Side-chain substitutions in a minibinder against a STAS domain-containing protein

The target was a STAS domain-containing protein, or possibly one domain of it: MQTSMARITINGTPTSIEVSDEVEFLSEALGNLRDSGQITNDAYLDAGAIQGGLSLVASLLEQGVSNEEADVQISQLSQRAETICAAHPDIDSQIESFRK

The starting design was this 79-residue minibinder: SEEEDEDFSEEELEFMRRFVEKFGEDFASVAKENGISLERLLAVARKFVYQLAGRSSSERFVERLARRFERKLRELMAQ

Backbone model:
């Protein structure tokens, strides 16, 4: 999840499409991890907060909010992703194992 | 076809409760801070539920979760 946040922000404020593409990736990865029993329901729900937050960010960008407003939400999500990865030390690498 | 004719397990019901508790305040807070209408918020929320749960859970489970989440968001946005 920290990797997702770093990827979408590498060039500044992402586009709605870039955020939506990452949401799709997270959806597939988290779904697979839950289905295979590799993560607990707690980890799944915690990681889901980032997926959900990014879905809202994509909606905001589509609606035409300023880059400053979008960056506030993205920064809060990045901080939350850091906290979640600290609570679930393997989750970022588990998610990234589904990266092409 | 009637939802009352099918039972969800205790684990499924607890997951739904935890889901709604965990995400409801987050979604509502972002929507209020950024002026997202209830209608748009519910559309994003429904898509989120289907993306998060729809692949690996029964359609009946995912739809019930979506409706519970929508109800919670309506409550929070009305506050």
């Amino acid at each position: 999840m920290q990797t997702s946040m770093a990827r979408i922000t590498i060039n500044g404020t992402p586009t709605s499409i870039e955020v939506s593409d990452e949401v799709e990736f997270l959806s597939e990865a988290l779904g697979n991890l839950r289905d295979s029993g590799q993560i607990t329901n707690d980890a799944y729900l915690d990681a889901g907060a980032i997926q959900g937050g990014l879905s809202l960010v994509a909606s905001l960008l589509e609606q035409g909010v300023s880059n400053e407003e979008a960056d506030v939400q993205i920064s809060q999500l990045s901080q939350r992703a850091e906290t979640i990865c600290a609570a679930h030390p393997d989750i970022d690498s588990q998610i990234e194992s589904f990266r092409k | 076809s009637e939802e009352e004719d099918e039972d969800f397990s205790e684990e499924e019901l607890e997951f739904m409760r935890r889901f709604v508790e965990k995400f409801g305040e987050d979604f509502a807070s972002v929507a209020k801070e950024n002026g997202i209408s209830l209608e748009r918020l519910l559309a994003v929320a429904r898509k989120f539920v289907y993306q998060l749960a729809g692949r690996s859970s029964s359609e009946r489970f995912v739809e019930r979760l979506a409706r519970r989440f929508e109800r919670k968001l309506r409550e929070l946005m009305a506050q």

The site was a mostly helical face of the target. Along its middle, the small residues G48, A49 and G52 lay between Y44 and L45 at one end and L56 and L60 at the other. Polar residues, including D42, D46, E62, Q63 and R80, lined the edges. All structures and binding effects here were computed, and none was measured. Each variant was built on the current lead, initially the starting design, and compared with it. Substitutions always refer to the binder.

The first variant was K72R, at a helix 3 lysine with no steady target contact. The change was predicted to be neutral for binding and was not kept. Arginine made no lasting contact either, so keeping the same charge away from the interface probably altered little.

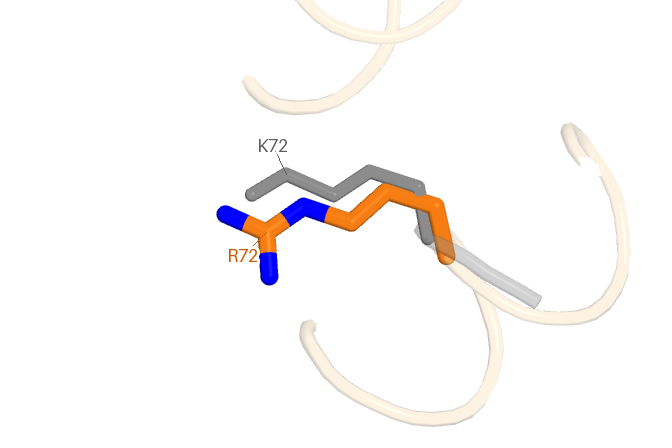
K72R is shown with the old side chain gray and the new one orange, with no target residue (otherwise blue) close enough to draw. Only one of the repeated predictions is pictured each time, with dashes for its possible hydrogen bonds; the text counts only contacts that most of the models share.

F19D replaced a helix 1 phenylalanine that only grazed target L45. One would expect this variant to bind far more weakly than the current lead. It could not be placed reliably on the target. The ring may have supported the binder's own hydrophobic packing, where a charge would be costly.

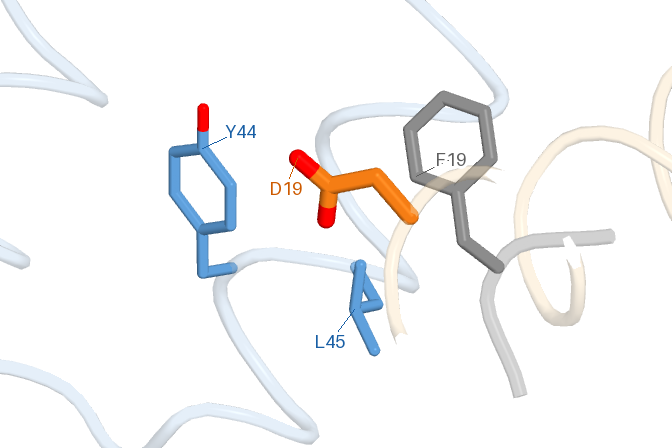
F19D is shown with target Y44 and L45.

L41W changed a helix 2 leucine that lightly touched target L56. With it, the predicted affinity fell sharply. No dependable binding arrangement emerged, perhaps because tryptophan was too bulky to fit among the binder's helices.

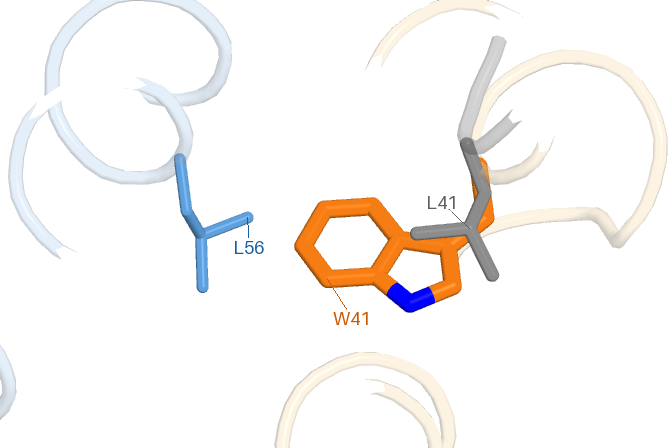
L41W is shown beside target L56.

The next variant combined F23Y, N34D and A53L. In helix 1, F23 had rested on target L45, G48 and A49, and N34 on target L60, while A53 in helix 2 had brushed target R34 and Y44. The variant was modelled as binding less tightly than the current lead. Y23 added a hydrogen bond to the target's L45 backbone, D34 added one to target Q73, and L53 met target Y44, but binder S56 lost its bond to target D35. The new bonds may not have repaid the cost of taking polar groups out of water.

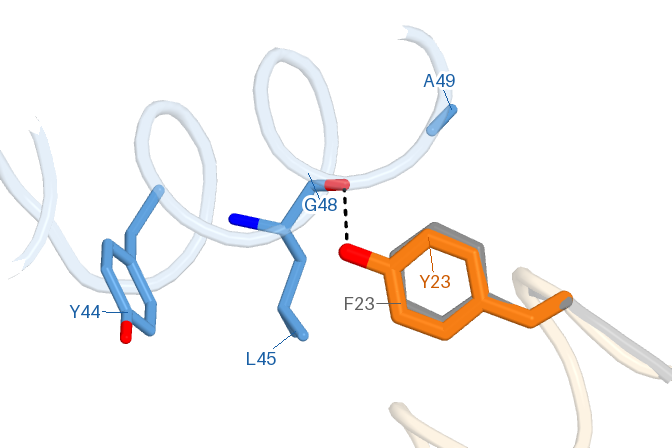
F23Y is shown with target Y44, L45, G48 and A49.

R55N removed a loop arginine that had a salt bridge to target E28 and a hydrogen bond to target N32. The change hurt predicted binding. Asparagine held neither contact, probably because it was too short and lacked the charge.

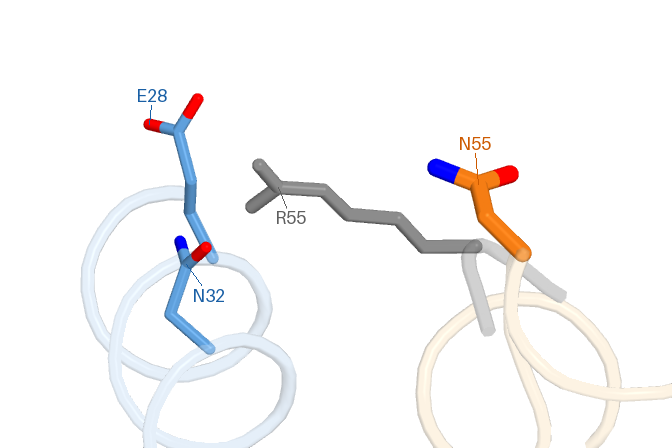
R55N is shown with target E28 and N32.

R18I, F27V and Q51T came together. In helix 1, R18 had paired with target D42, and F27 had covered target G52 and L56. Binder Q51, in helix 2, had skimmed target V23, S27, Q51 and S55. Much weaker binding would be expected from this variant. It gave no trustworthy complex, plausibly because a salt bridge and a central ring went at once.

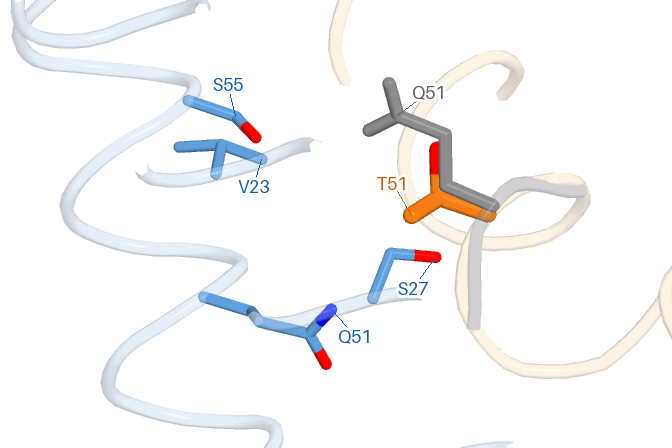
Q51T, from the triple variant, is shown with target V23, S27, Q51 and S55.

Another variant joined F15Y and V44M to Q51H, at that same lightly engaged glutamine. F15 in helix 1 had lain against target N41 and L45, and V44 in helix 2 against target S55 and L56. The computed affinity dropped steeply. The binder's placement was uncertain, leaving no contacts to show which substitution was responsible.

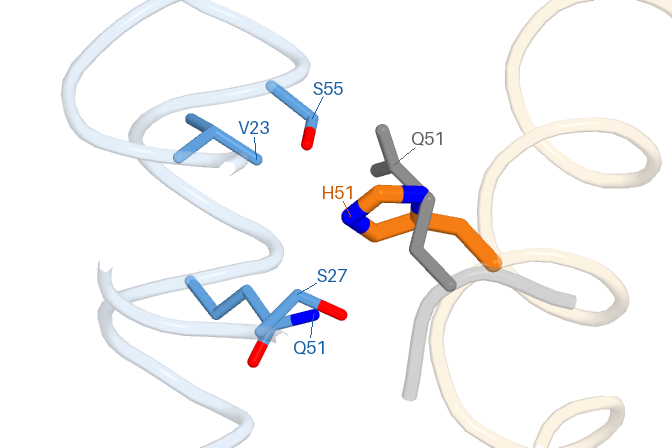
Q51H is shown with target V23, S27, Q51 and S55.

Q51T was then tried alone, isolating the glutamine and its glancing contacts. This variant was predicted to bind less tightly than the current lead. T51 made a backbone hydrogen bond to target S27, so the contacts did not explain the loss. Threonine's lower preference for helices may have contributed.

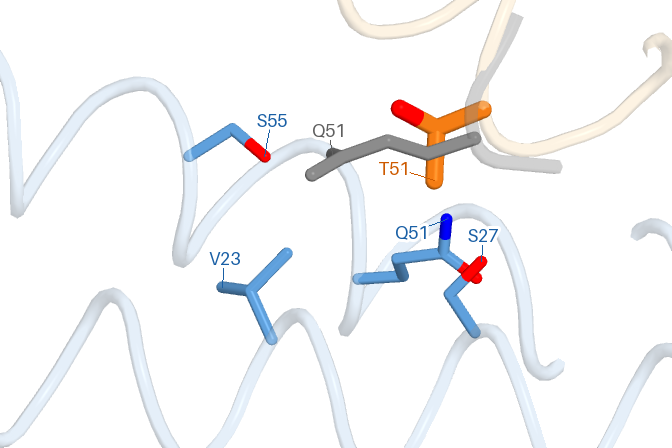
The single substitution Q51T is shown with target V23, S27, Q51 and S55.

F15M, F48I and A53L followed. F48 in helix 2 had lain across target G48, Q51 and G52, with F15 on target N41 and L45 and A53 near target R34 and Y44. The changes were predicted to hurt binding. M15 kept only target L45, I48 shifted to target G52 and S55, and L53 remained marginal. Binder L52 reached target G48, but K22 and F23 lost packing on target D46 and L45 respectively. Removing both rings probably loosened the fit.

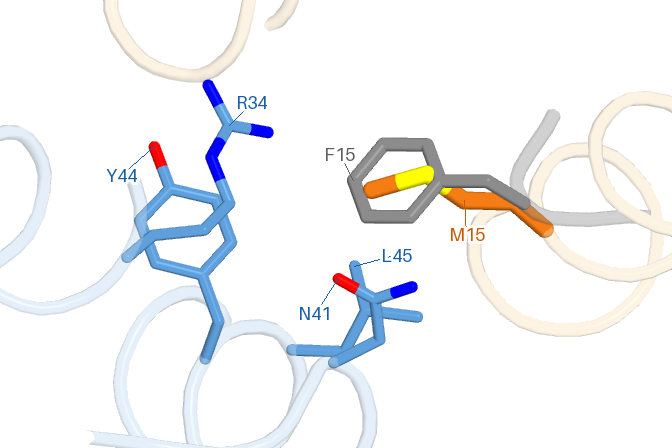
F15M is shown with target R34, N41, Y44 and L45.

R18G, D26R and R55K altered the binder's salt-bridge partners for target D42, R80 and E28 respectively. One would expect this variant to bind far more weakly. K55 kept its bridge from the loop, but in helix 1, G18 lost contact and R26 put a positive charge beside target R80. Lost attraction, new repulsion and a helix-loosening glycine could all have contributed.

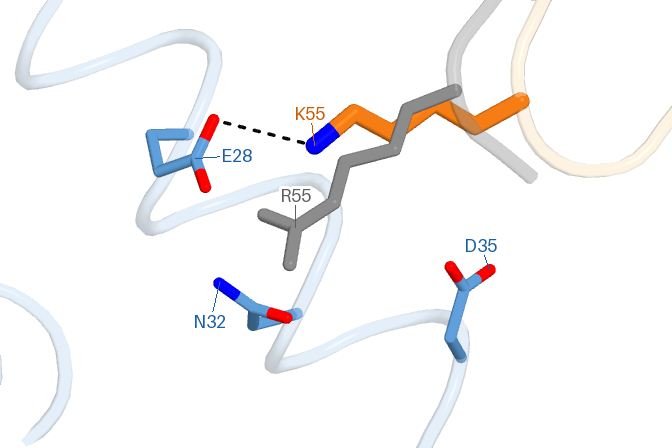
R55K is shown with target E28, N32 and D35.

F48S, on its own, removed the ring covering target G48, Q51 and G52. The predicted affinity fell. Serine scarcely reached target G52 and S55, although binder L52 gained contact with target G48. Glycines leave a shallow hollow on a helix, which a broad ring probably filled better than serine or the earlier isoleucine.

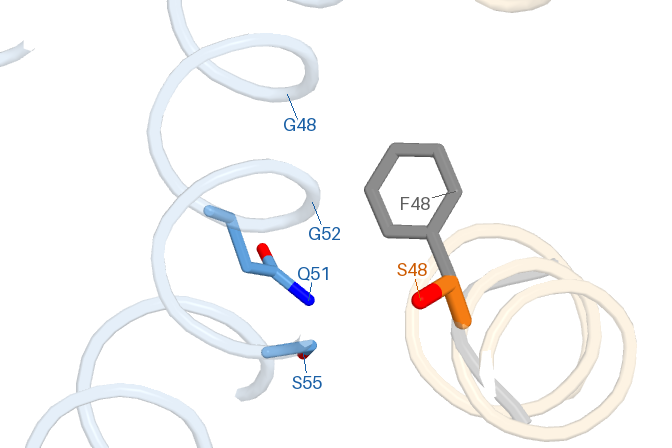
F48S is shown with target G48, Q51, G52 and S55.

Next came F27Y, N34H and L52V. F27 had covered target G52 and L56, N34 had touched target L60, and L52 in helix 2 had held target Y44 through packing and a backbone hydrogen bond. The variant was computed to bind less tightly than the current lead. Those contacts survived, Y27 bonded to the target's G52 backbone and H34 reached target E69, while binder V30 lost target Q73. These shifts gave no clear explanation.

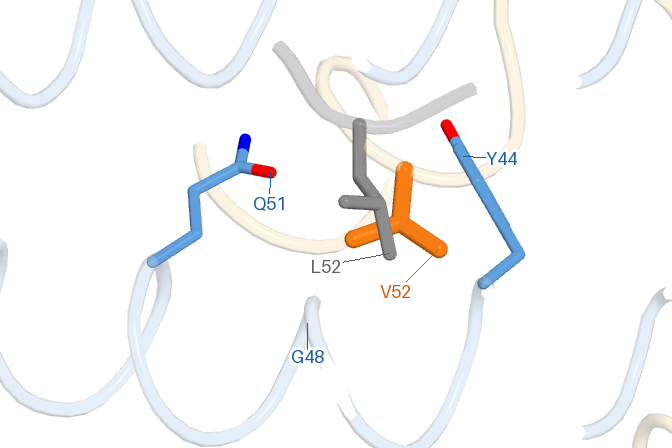
L52V is shown with target Y44, G48 and Q51.

V30L lengthened a helix 1 valine that sat against target L56 and Q73. The change hurt modelled binding. Leucine touched the same residues, so the cause was not evident from the contacts.

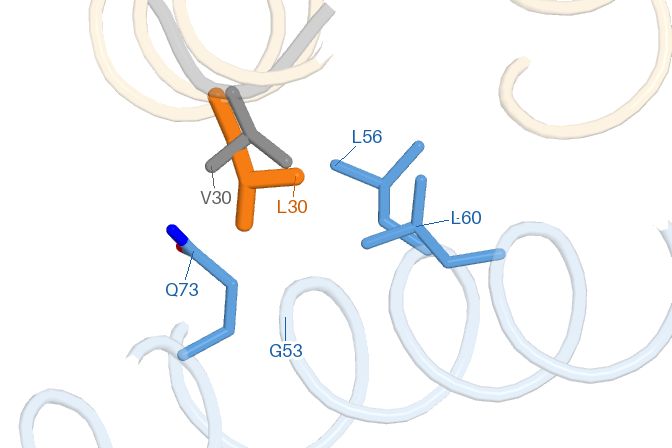
V30L is shown with target G53, L56, L60 and Q73.

F23Y, N34P and Q51N revisited the ring over target L45, G48 and A49, the asparagine on target L60, and the glutamine near target S27. Weaker binding would be expected of this variant. Y23 bonded to the backbone of target L45 and A49, and N51 made a backbone bond to target S27, but P34 lost contact. Binder V30, R40 and R55 also lost interactions with target Q73, E62 and N32 respectively. Proline may have distorted the end of helix 1, though its effect was not isolated.

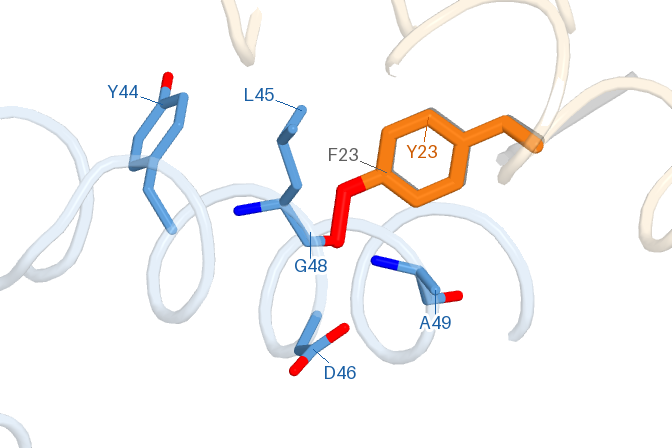
F23Y is shown with target Y44, L45, D46, G48 and A49.

D7G replaced an aspartate in the binder's N-terminal loop that had no steady target contact. With it, the predicted affinity rose greatly, and this became the current lead. Glycine made no contact either, and binder R40 lost its hydrogen bond to target S59, so the interface did not explain the gain. Removing a charge from an acidic stretch, or freeing the loop's backbone, might have helped.

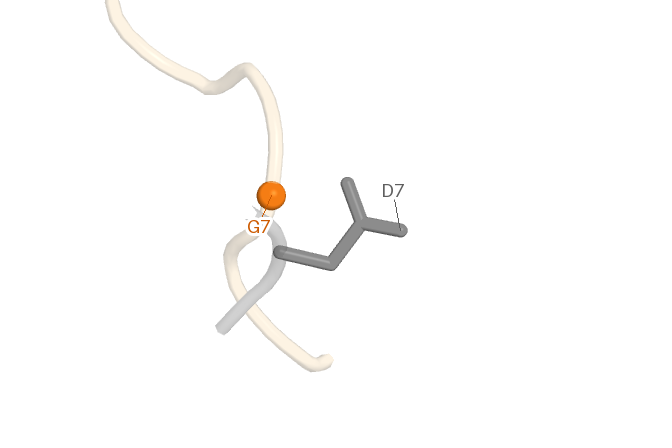
D7G is shown with no target residue near enough to draw.

I36L changed a residue that leaned on target L60 from the loop between helices 1 and 2. The variant was predicted to bind far more tightly than the current lead and replaced it, carrying D7G along. L36 touched both S59 and L60 of the target, binder G35 and S37 gained backbone hydrogen bonds to target Q63, and R40 settled against target E62. Moving the side chain's branch point probably let the loop seat better. That apparently outweighed binder E33 losing its bond to target Q73, and K22 and F48 losing packing on target D46 and Q51.

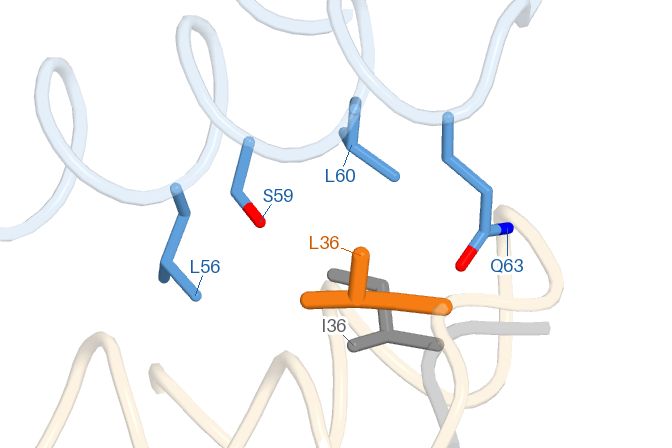
I36L is shown with target L56, S59, L60 and Q63.

V30F returned to the valine against target L56 and Q73. The change was predicted to be roughly neutral and was not kept. The ring additionally reached target V57 and L60, and binder N34 bonded to target Q73, without evident benefit. Since the smaller leucine had fared worse on the earlier lead, size alone did not explain this position.

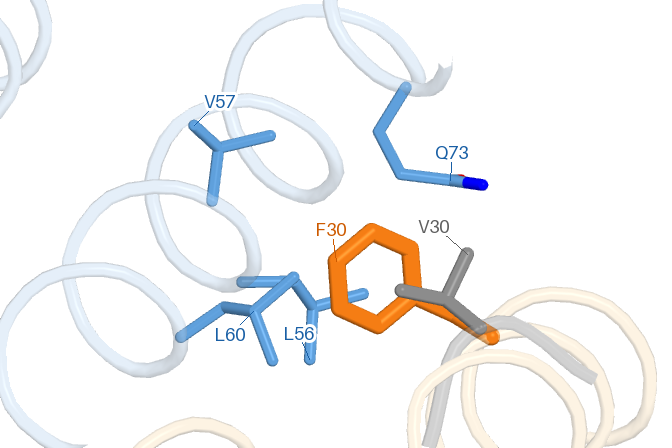
V30F is shown with target L56, V57, L60 and Q73.

F23G, F27N and R40K replaced both helix 1 rings over the target's small central residues, plus the helix 2 arginine that paired with target E62 and touched Q63. One would expect far weaker binding than with the current lead. G23 lost contact, N27 hardly reached target L56, and K40 kept only target Q63. The loop's recent gains vanished, although binder F15, R18 and F19 picked up packing around target Y44 and L45. Uncovering the centre of the site was probably a major cost.

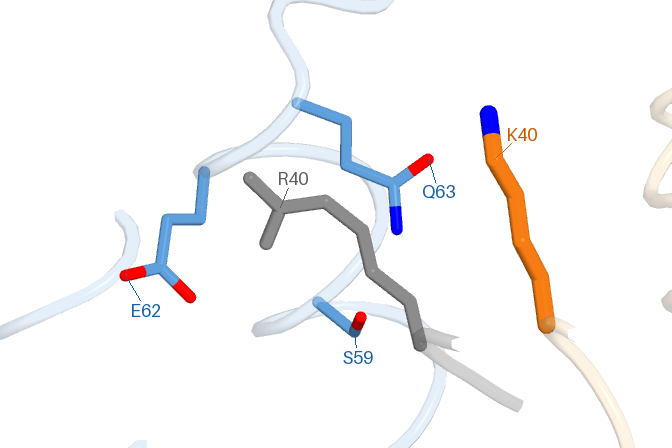
R40K is shown with target S59, E62 and Q63.

V49A, L52M and R71E were made together. L52 had held target Y44, while V49 in helix 2 and R71 in helix 3 had no steady target contact. The predicted affinity rose, and all three substitutions were kept. M52 retained the Y44 interactions and extended to target L45 and G48, whereas A49 and E71 stayed off the interface. Binder F15, R18 and F48 gained packing on target Y44, L45 and Q51 respectively, while V44 lost target L56 and R55 lost target G31 and D35. Methionine's flexible reach was a plausible reason, but it was never tested alone.

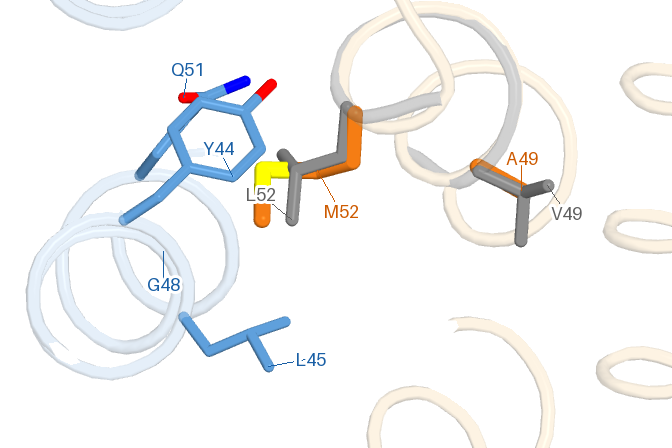
L52M and V49A are shown with target Y44, L45, G48 and Q51.

The best design carried D7G, I36L, V49A, L52M and R71E, and was predicted to bind far better than the start, with a confidently modelled interface: SEEEDEGFSEEELEFMRRFVEKFGEDFASVAKENGLSLERLLAVARKFAYQMAGRSSSERFVERLARRFEEKLRELMAQ

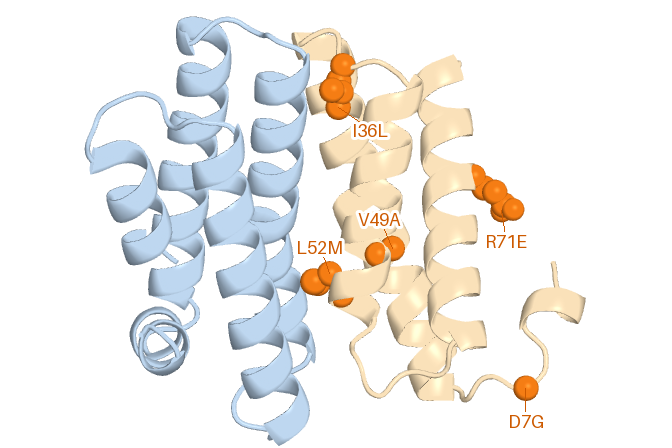
The final complex is shown with the target pale blue, the binder pale orange and the side chains that differ from the start as orange spheres.

Overall, the predictions favored broad hydrophobic side chains over the target's G48, A49 and G52, supplied by binder F23, F27 and F48. At one end, binder F15 and a flexible M52 covered target Y44 and L45. At the other, leucine at binder position 36 met target S59 and L60, with the neighbouring backbone bonding to target Q63. Around the rim, the favored design matched charges, pairing binder R18, K22, R40 and K47 with target D42, D46, E62 and E24, and binder D26 with target R80. Glycine at binder position 7 was also favored, despite making no contact.

The predictions argued against shrinking the central rings, and against aspartate at binder position 19, leucine at 30, tryptophan at 41 and threonine at 51. Asparagine at 55 was also disfavored, although R55 had no steady contact in the final complex. Variants that broke the rim's charge pairs or put tyrosine in place of an interface phenylalanine fared worse too, always alongside other substitutions, so the safer choice in these models was a nonpolar aromatic centre bordered by complementary charges.